Side-chain swaps in a nanobody against [ribosomal protein uS5]-alanine N-acetyltransferase

The surface that this nanobody covers on [ribosomal protein uS5]-alanine N-acetyltransferase spans a helical face bearing charged and hydrophobic side chains, several strands, and the neighbouring loops. All structures and outcomes described here come from computation, and none from measurement.

Target sequence: MEDRSTPERLYKRSGNLIVRTAEIDDASLISGYFQANREHLKPWEPTREEAFFERTGWAQRLIKLNELHKMGLAYYCLIINAETNEMLGTVSFSNLSRFPFHACNLGYSLAKDAQGNGYMRKALRMALDYMFEVQKMHRIMAGYIPHNERSAAVLQHLGFEKEGFAKDYLLIDGQWRDHVLTSLINPNWEDK

Starting binder sequence: QVQLVESGGALVQPGGSLRLSCAASGRDFSRYAMRWYRQAPGKEREWVAYINRTGLDTLYEDSVKGRFTISRDDARNTVYLQMNSLKPEDTAVYYCAALYMYHIDVEEYWGQGTQVTVSS

Structure prediction before any mutation:
Amino acid sequence: MEDRSTPERLYKRSGNLIVRTAEIDDASLISGYFQANREHLKPWEPTREEAFFERTGWAQRLIKLNELHKMGLAYYCLIINAETNEMLGTVSFSNLSRFPFHACNLGYSLAKDAQGNGYMRKALRMALDYMFEVQKMHRIMAGYIPHNERSAAVLQHLGFEKEGFAKDYLLIDGQWRDHVLTSLINPNWEDK
Amino acid sequence: QVQLVESGGALVQPGGSLRLSCAASGRDFSRYAMRWYRQAPGKEREWVAYINRTGLDTLYEDSVKGRFTISRDDARNTVYLQMNSLKPEDTAVYYCAALYMYHIDVEEYWGQGTQVTVSS
Repeated sequence: MEDRSTPERLYKRSGNLIVRTAEIDDASLISGYFQANREHLKPWEPTREEAFFERTGWAQRLIKLNELHKMGLAYYCLIINAETNEMLGTVSFSNLSRFPFHACNLGYSLAKDAQGNGYMRKALRMALDYMFEVQKMHRIMAGYIPHNERSAAVLQHLGFEKEGFAKDYLLIDGQWRDHVLTSLINPNWEDK
Repeated sequence: QVQLVESGGALVQPGGSLRLSCAASGRDFSRYAMRWYRQAPGKEREWVAYINRTGLDTLYEDSVKGRFTISRDDARNTVYLQMNSLKPEDTAVYYCAALYMYHIDVEEYWGQGTQVTVSS
């Protein structure tokens, strides 16, 4: 009888940044982040119902995200300023496929006031390393809206390569948006 | 939106077998991962089995491993739960759920449930 452990949770620090798995008790922190950044994020995200911006809505969402983490199906992480404990952004991995793909999708966001400090590149490096080394992913995919130059630059810096173009890929802020499709391959994949 | 209807729940003797079906309508079935949950009287609803969009990845709650098998037939827009070696502890209303995930955007749709009773 085998007791399968819950997948390891991420906690990594580099300089003034912490990247860590979101916890049930983070509902106020996360809802506050999205409230404060609502207009900043609006052009790049699906339209949200009001519960998304409320603490109680996030409490419910975190219960579900925690369940999905336990099943190894989704990983939701926060980017935290280590000195102030301010939430700076998010990193998510979803749509996990195991054998034979060993692949998932990356998403991320950054607070308006956190831009221009290299935080996203640094945070994503930590999260990508976790997914390659701990969660044994071979391939991580990310898409961006063509005119989202900030996102394109982050992915390019991290070594993501363009693989295609998805027409009318996602309904973002009321409009179907094309996406450039990219991927990053684990340089250290070990076939066991 | 997707609509889900479970069927196949019945009264079964301990040690028996039963196959539940969950028919989906309304949306492209192939975009959803599918799950079975159950809720026994006086207890919270609990996860039982999962199958991803392609059908290649399955997961089971520990108490049902080796006894239950989840499968899907995308041509019929149907997911199944084959339940073998049934025990009184398996008595519950069984719910089918469809799951779409894209980052923090999680969509779930639930059926109305089908009763399974394991009793002599």

Residues are numbered sequentially along each chain, without an antibody numbering scheme. Each trial alters the template, meaning the best design so far, and is compared with it.

The first trial modifies the binder through D28T/Y100W/M101Q, and its predicted affinity rises. Binder positions 28 in CDR1 and 100 in CDR3 make no lasting target contact before or after, while Gln101 rests against target Leu68 as methionine did. These contacts do not explain the gain, and no single swap can be credited. All three enter the template.

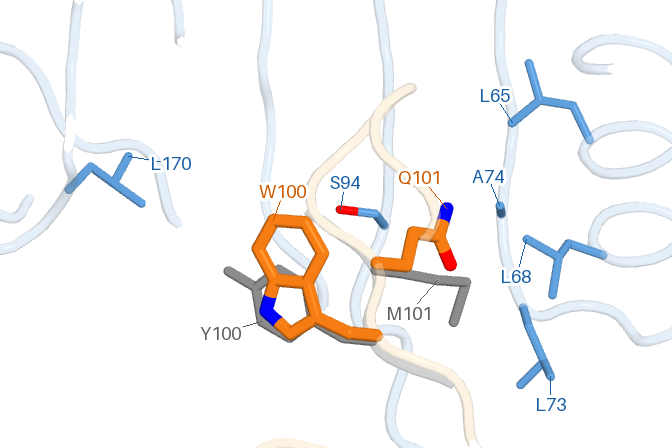
M101Q and Y100W are shown with old side chains in gray, new ones in orange, and target residues including Leu68, Leu73 and Ser94 in blue. Each close-up shows one of several predicted models, with close polar atoms joined by dashes; the text counts only contacts that most of the models share.

The binder bearing Y102I is predicted to underperform the template. In CDR3, Tyr102 lies against target Leu170, whereas isoleucine only grazes that residue and target Ser94. The smaller, branched side chain probably lacks the reach of the ring.

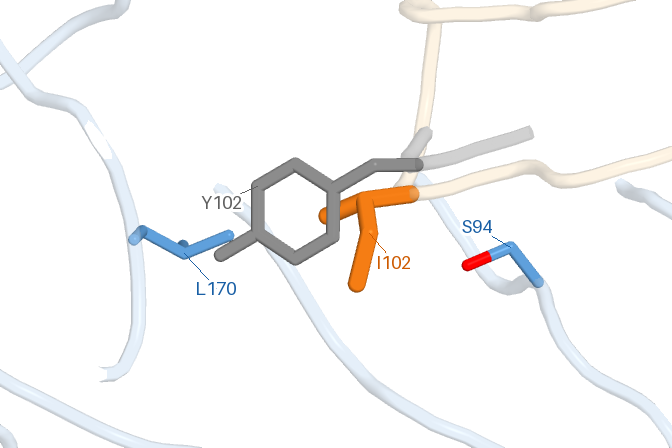
Y102I is shown with target Ser94 and Leu170.

Against the target, the H103G variant is computed to perform worse than the template. His103 in CDR3 hydrogen-bonds to target Ser92 and Ser94 and fits against the strand residues Asn105, Leu106 and Gly107. Glycine keeps only the backbone hydrogen bond to Ser94. New contacts elsewhere, binder Leu59 with target Met71 and a salt bridge from binder Asp105 to target Arg61, apparently fail to compensate.

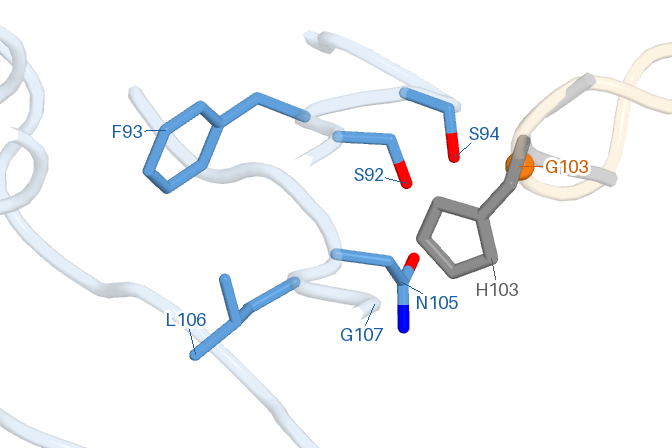
H103G is shown with target Ser92 to Ser94 and Asn105 to Gly107.

With Y50Q, the binder's predicted affinity falls. Tyr50 in CDR2 covers target Met71 and Leu73, but glutamine reaches only Leu73. This hydrophobic pair likely suits a broad aromatic face better than a flexible amide.

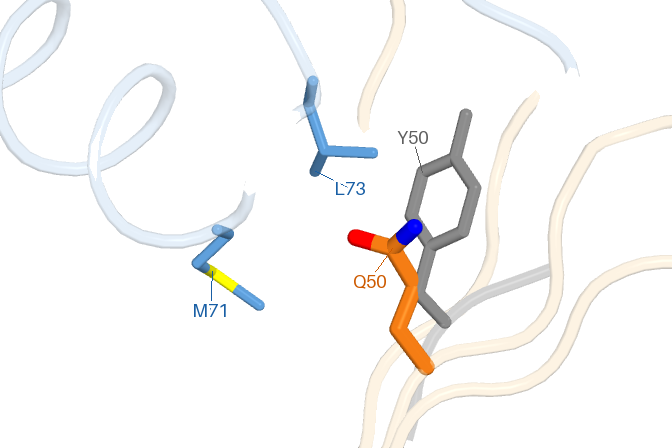
Y50Q is shown beside target Met71 and Leu73.

The binder carrying L56I is predicted to perform like the template, which is retained. Leu56 in CDR2 leans on target Phe101, while isoleucine brushes Phe99 and Pro100 in the same target loop. This contact appears to tolerate a change in hydrophobic shape.

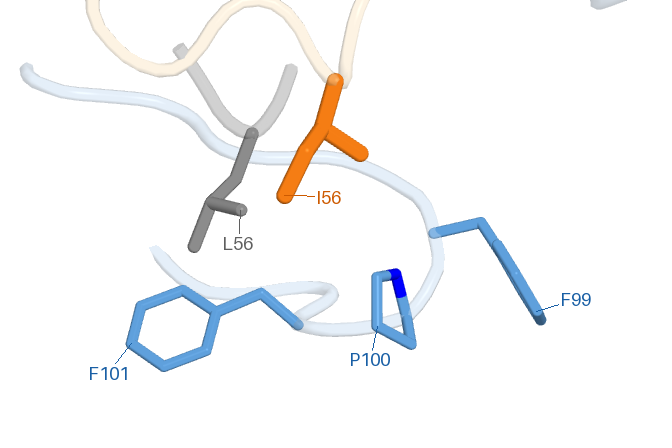
L56I is shown with target Phe99, Pro100 and Phe101.

The H103Q variant fares worse than the template in the prediction. Glutamine preserves the backbone bond to target Ser94 and the contact with Gly107, but loses the side-chain hydrogen bonds to both serines and the fit against Asn105 and Leu106. Polarity alone seems a poor substitute for the flat imidazole ring.

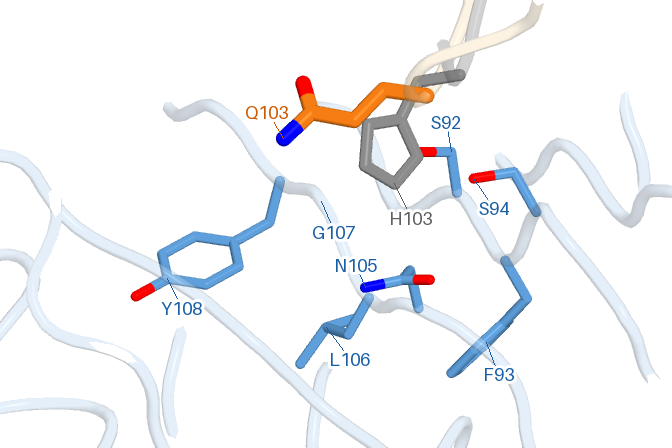
H103Q is shown with target Ser92 to Ser94 and Asn105 to Tyr108.

When the binder is modified through R53P, its expected affinity holds steady. Arg53 in CDR2 only skims target Asn95, and proline has no consistent partner, so there may be little to lose here. The salt bridge from binder Arg35 to target Glu67 also disappears, without evident net cost. The template keeps Arg53.

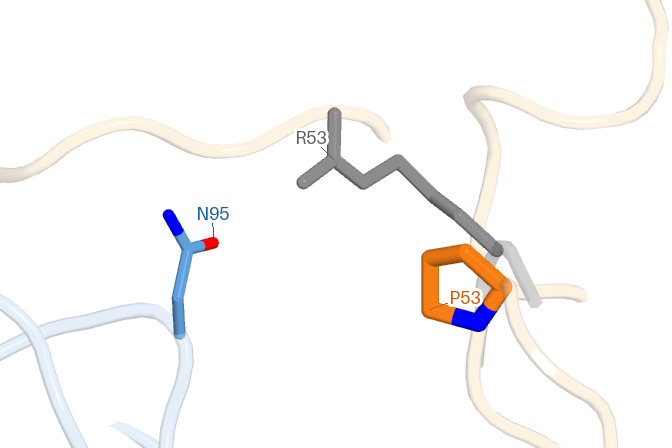
R53P is shown near target Asn95.

The binder bearing Y50W/D57W/H103Q is predicted to underperform the template by a wide margin. In the template, Tyr50 meets target Met71 and Leu73, Asp57 lightly touches target Arg98, and His103 engages the strands. The variant cannot be placed reliably on the target, so its contacts are unknown. H103Q is unfavorable alone, and the two bulky tryptophans may add to the penalty.

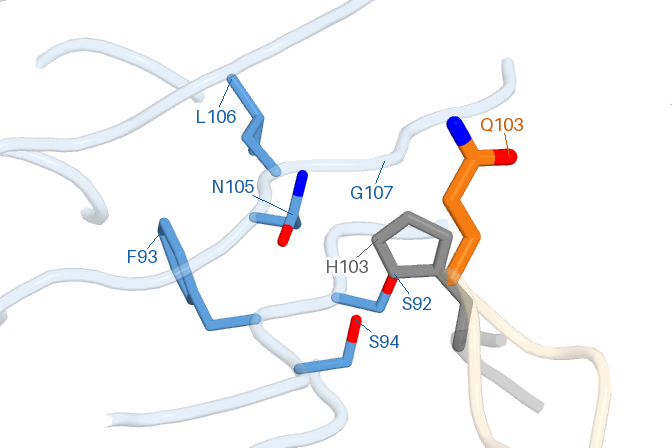
The H103Q swap of this trial is shown with target Ser92 to Ser94 and Asn105 to Gly107.

Against the target, the R35Y/L56V/Y102E variant is modelled as worse than the template. Binder position 35 in CDR1 trades its salt bridge with target Glu67 for contact with Met71. Val56 gives up target Phe101 and just reaches Phe99 and Pro100, while Glu102 exchanges target Leu170 for hydrogen bonds to Asn95 and Asn105. The new interactions seem not to repay the losses, though the swaps cannot be judged separately.

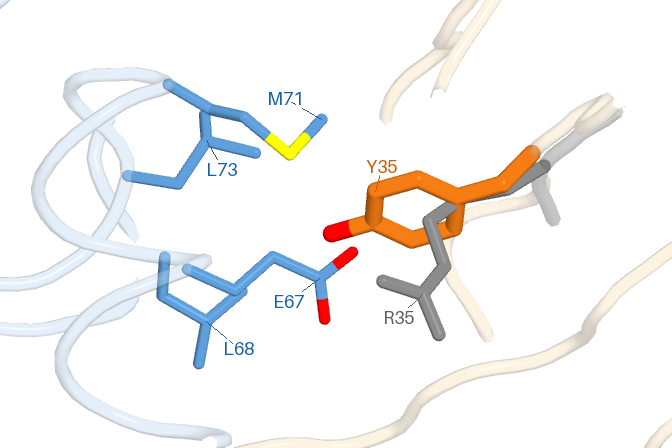
R35Y is shown with target Glu67, Leu68, Met71 and Leu73.

With H103T, predicted affinity falls steeply. Threonine retains only the backbone bond to target Ser94, again suggesting that histidine's shape and hydrogen bonding matter. Glycine keeps the same bond, so these contacts do not explain why threonine costs more.

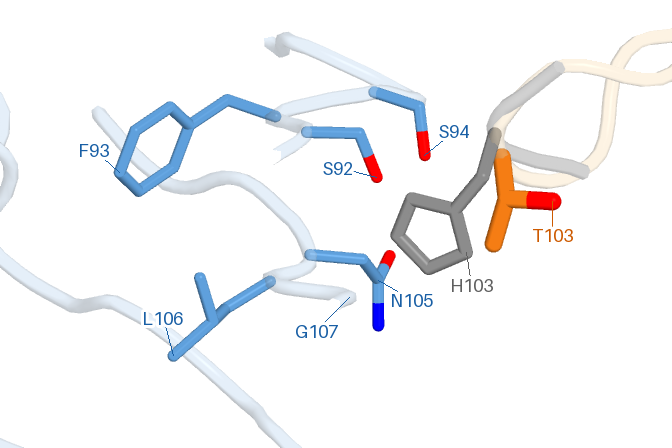
H103T is shown with target Ser92 to Ser94 and Asn105 to Gly107.

The binder carrying V106I is predicted to outperform the template. Val106 in CDR3 makes only glancing contact with target Leu68, whereas isoleucine settles against Lys64 and Leu65 on the target helix. Its extra carbon probably fills space beside the leucine and the aliphatic stem of the lysine. The swap joins the template.

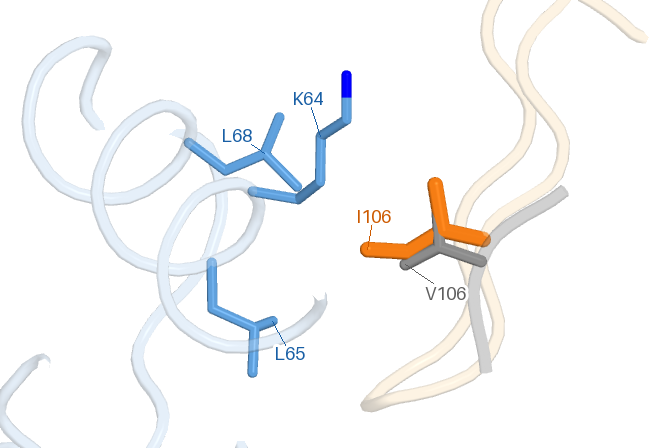
V106I is shown with target Lys64, Leu65 and Leu68.

The L56F/H103Q/E107D variant is computed to do worse than this template. Phe56 touches target Pro100 as well as Phe101, and binder position 107 has no stable partner either way. Target Leu68 gains contact with binder Ile106 and loses it with Gln101. Gln103 again forfeits the side-chain bonds to the target serines, making it the likeliest cause given its earlier result alone.

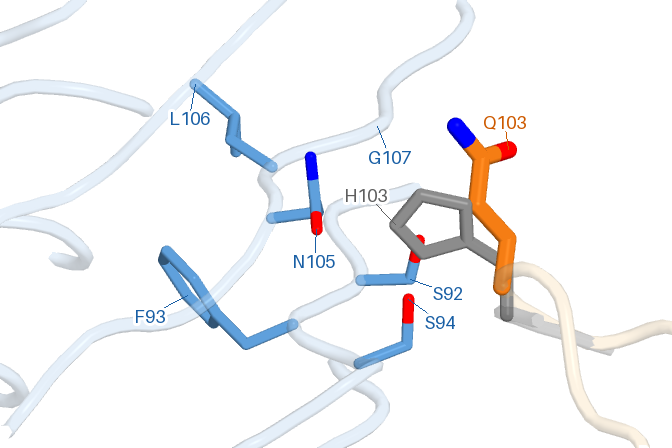
The H103Q swap is shown among target residues including Ser92, Ser94, Asn105 and Gly107.

Modifying the binder through Q101Y raises its predicted affinity. Gln101 contacts only target Leu68. Tyrosine keeps that contact, extends to Leu73, Ala74, Ser94 and Asn95, and hydrogen-bonds to the Leu73 backbone, while binder Ile106 also gains Leu68. Binder His103 loses its side-chain bond to target Ser94 and its contact with Gly107, and binder Glu108 loses a salt bridge to target Lys64. A ring spanning helix, loop and strand plausibly outweighs these losses, and Tyr101 is carried forward.

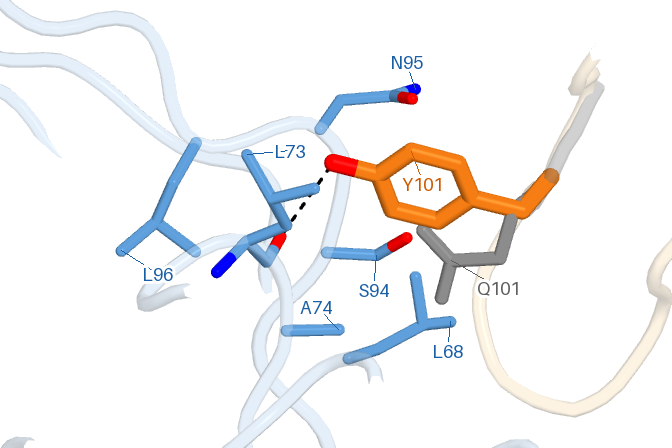
Q101Y is shown with target Leu68, Leu73, Ala74 and Ser94 to Leu96.

The binder bearing E108D is predicted to underperform the template severely. Glu108 in CDR3 sits near the like-charged target Glu67, and the shorter aspartate forms a salt bridge with target Lys64. Binder Leu59 gains target Leu73, but binder Arg35 loses its bridge to Glu67. The binder may have shifted, although these contacts do not account for so large a drop.

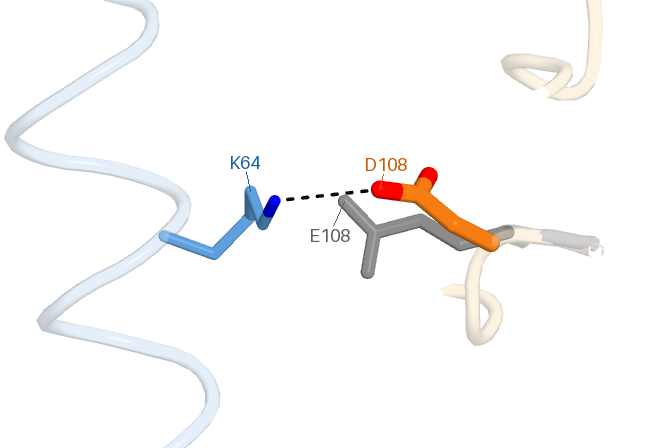
E108D is shown with target Lys64, with the old binder laid onto the new pose.

Against the target, the Y101E variant is expected to perform worse than the template. Glutamate still meets target Leu68 and bonds to the Asn95 backbone, but gives up the ring's wider coverage. The links from binder His103 to target Ser94 and from binder Glu108 to target Lys64 return, yet seemingly count for less than an aromatic group on this partly hydrophobic patch.

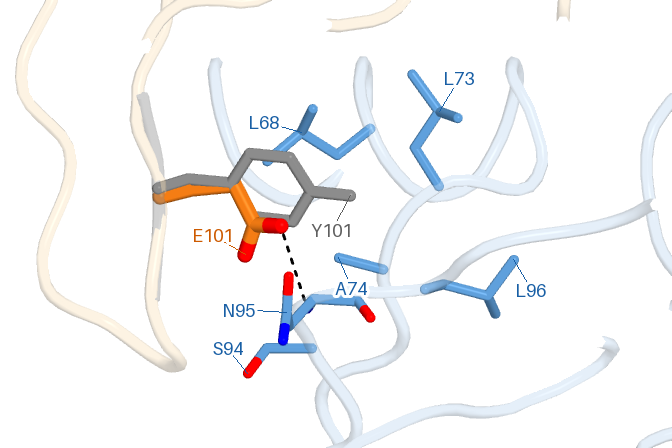
Y101E is shown with target Leu68, Leu73, Ala74 and Ser94 to Leu96.

The best design overall carries D28T/Y100W/M101Y/V106I relative to the start. It is predicted to bind far better than the starting nanobody, with moderate confidence in the modelled interface.

Final binder sequence: QVQLVESGGALVQPGGSLRLSCAASGRTFSRYAMRWYRQAPGKEREWVAYINRTGLDTLYEDSVKGRFTISRDDARNTVYLQMNSLKPEDTAVYYCAALWYYHIDIEEYWGQGTQVTVSS

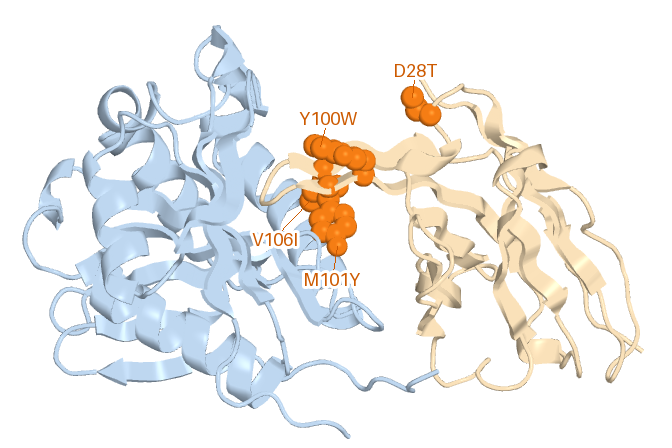
The final complex is shown with the target in pale blue, the binder in pale orange, and the side chains that differ from the start as orange spheres.

For this target, the predictions favor a CDR3 that fits both the strands and the helical face: histidine at 103 against target Ser92 and Ser94, tyrosine at 101 between target Leu68, Leu73 and Asn95, and isoleucine at 106 beside target Lys64 and Leu65. They also favor keeping tyrosine at binder positions 50 and 102 and glutamate at 108. Binder Tyr37, Trp47, Ile104 and Asp105 make further contacts but remain untested, while isoleucine at 56 and proline at 53 are tolerated without gain. The predictions argue against replacing His103 with glycine, glutamine or threonine, trading the tyrosines at 50, 101 and 102 for smaller or charged side chains, and shortening Glu108, even when a new hydrogen bond or salt bridge appears in return.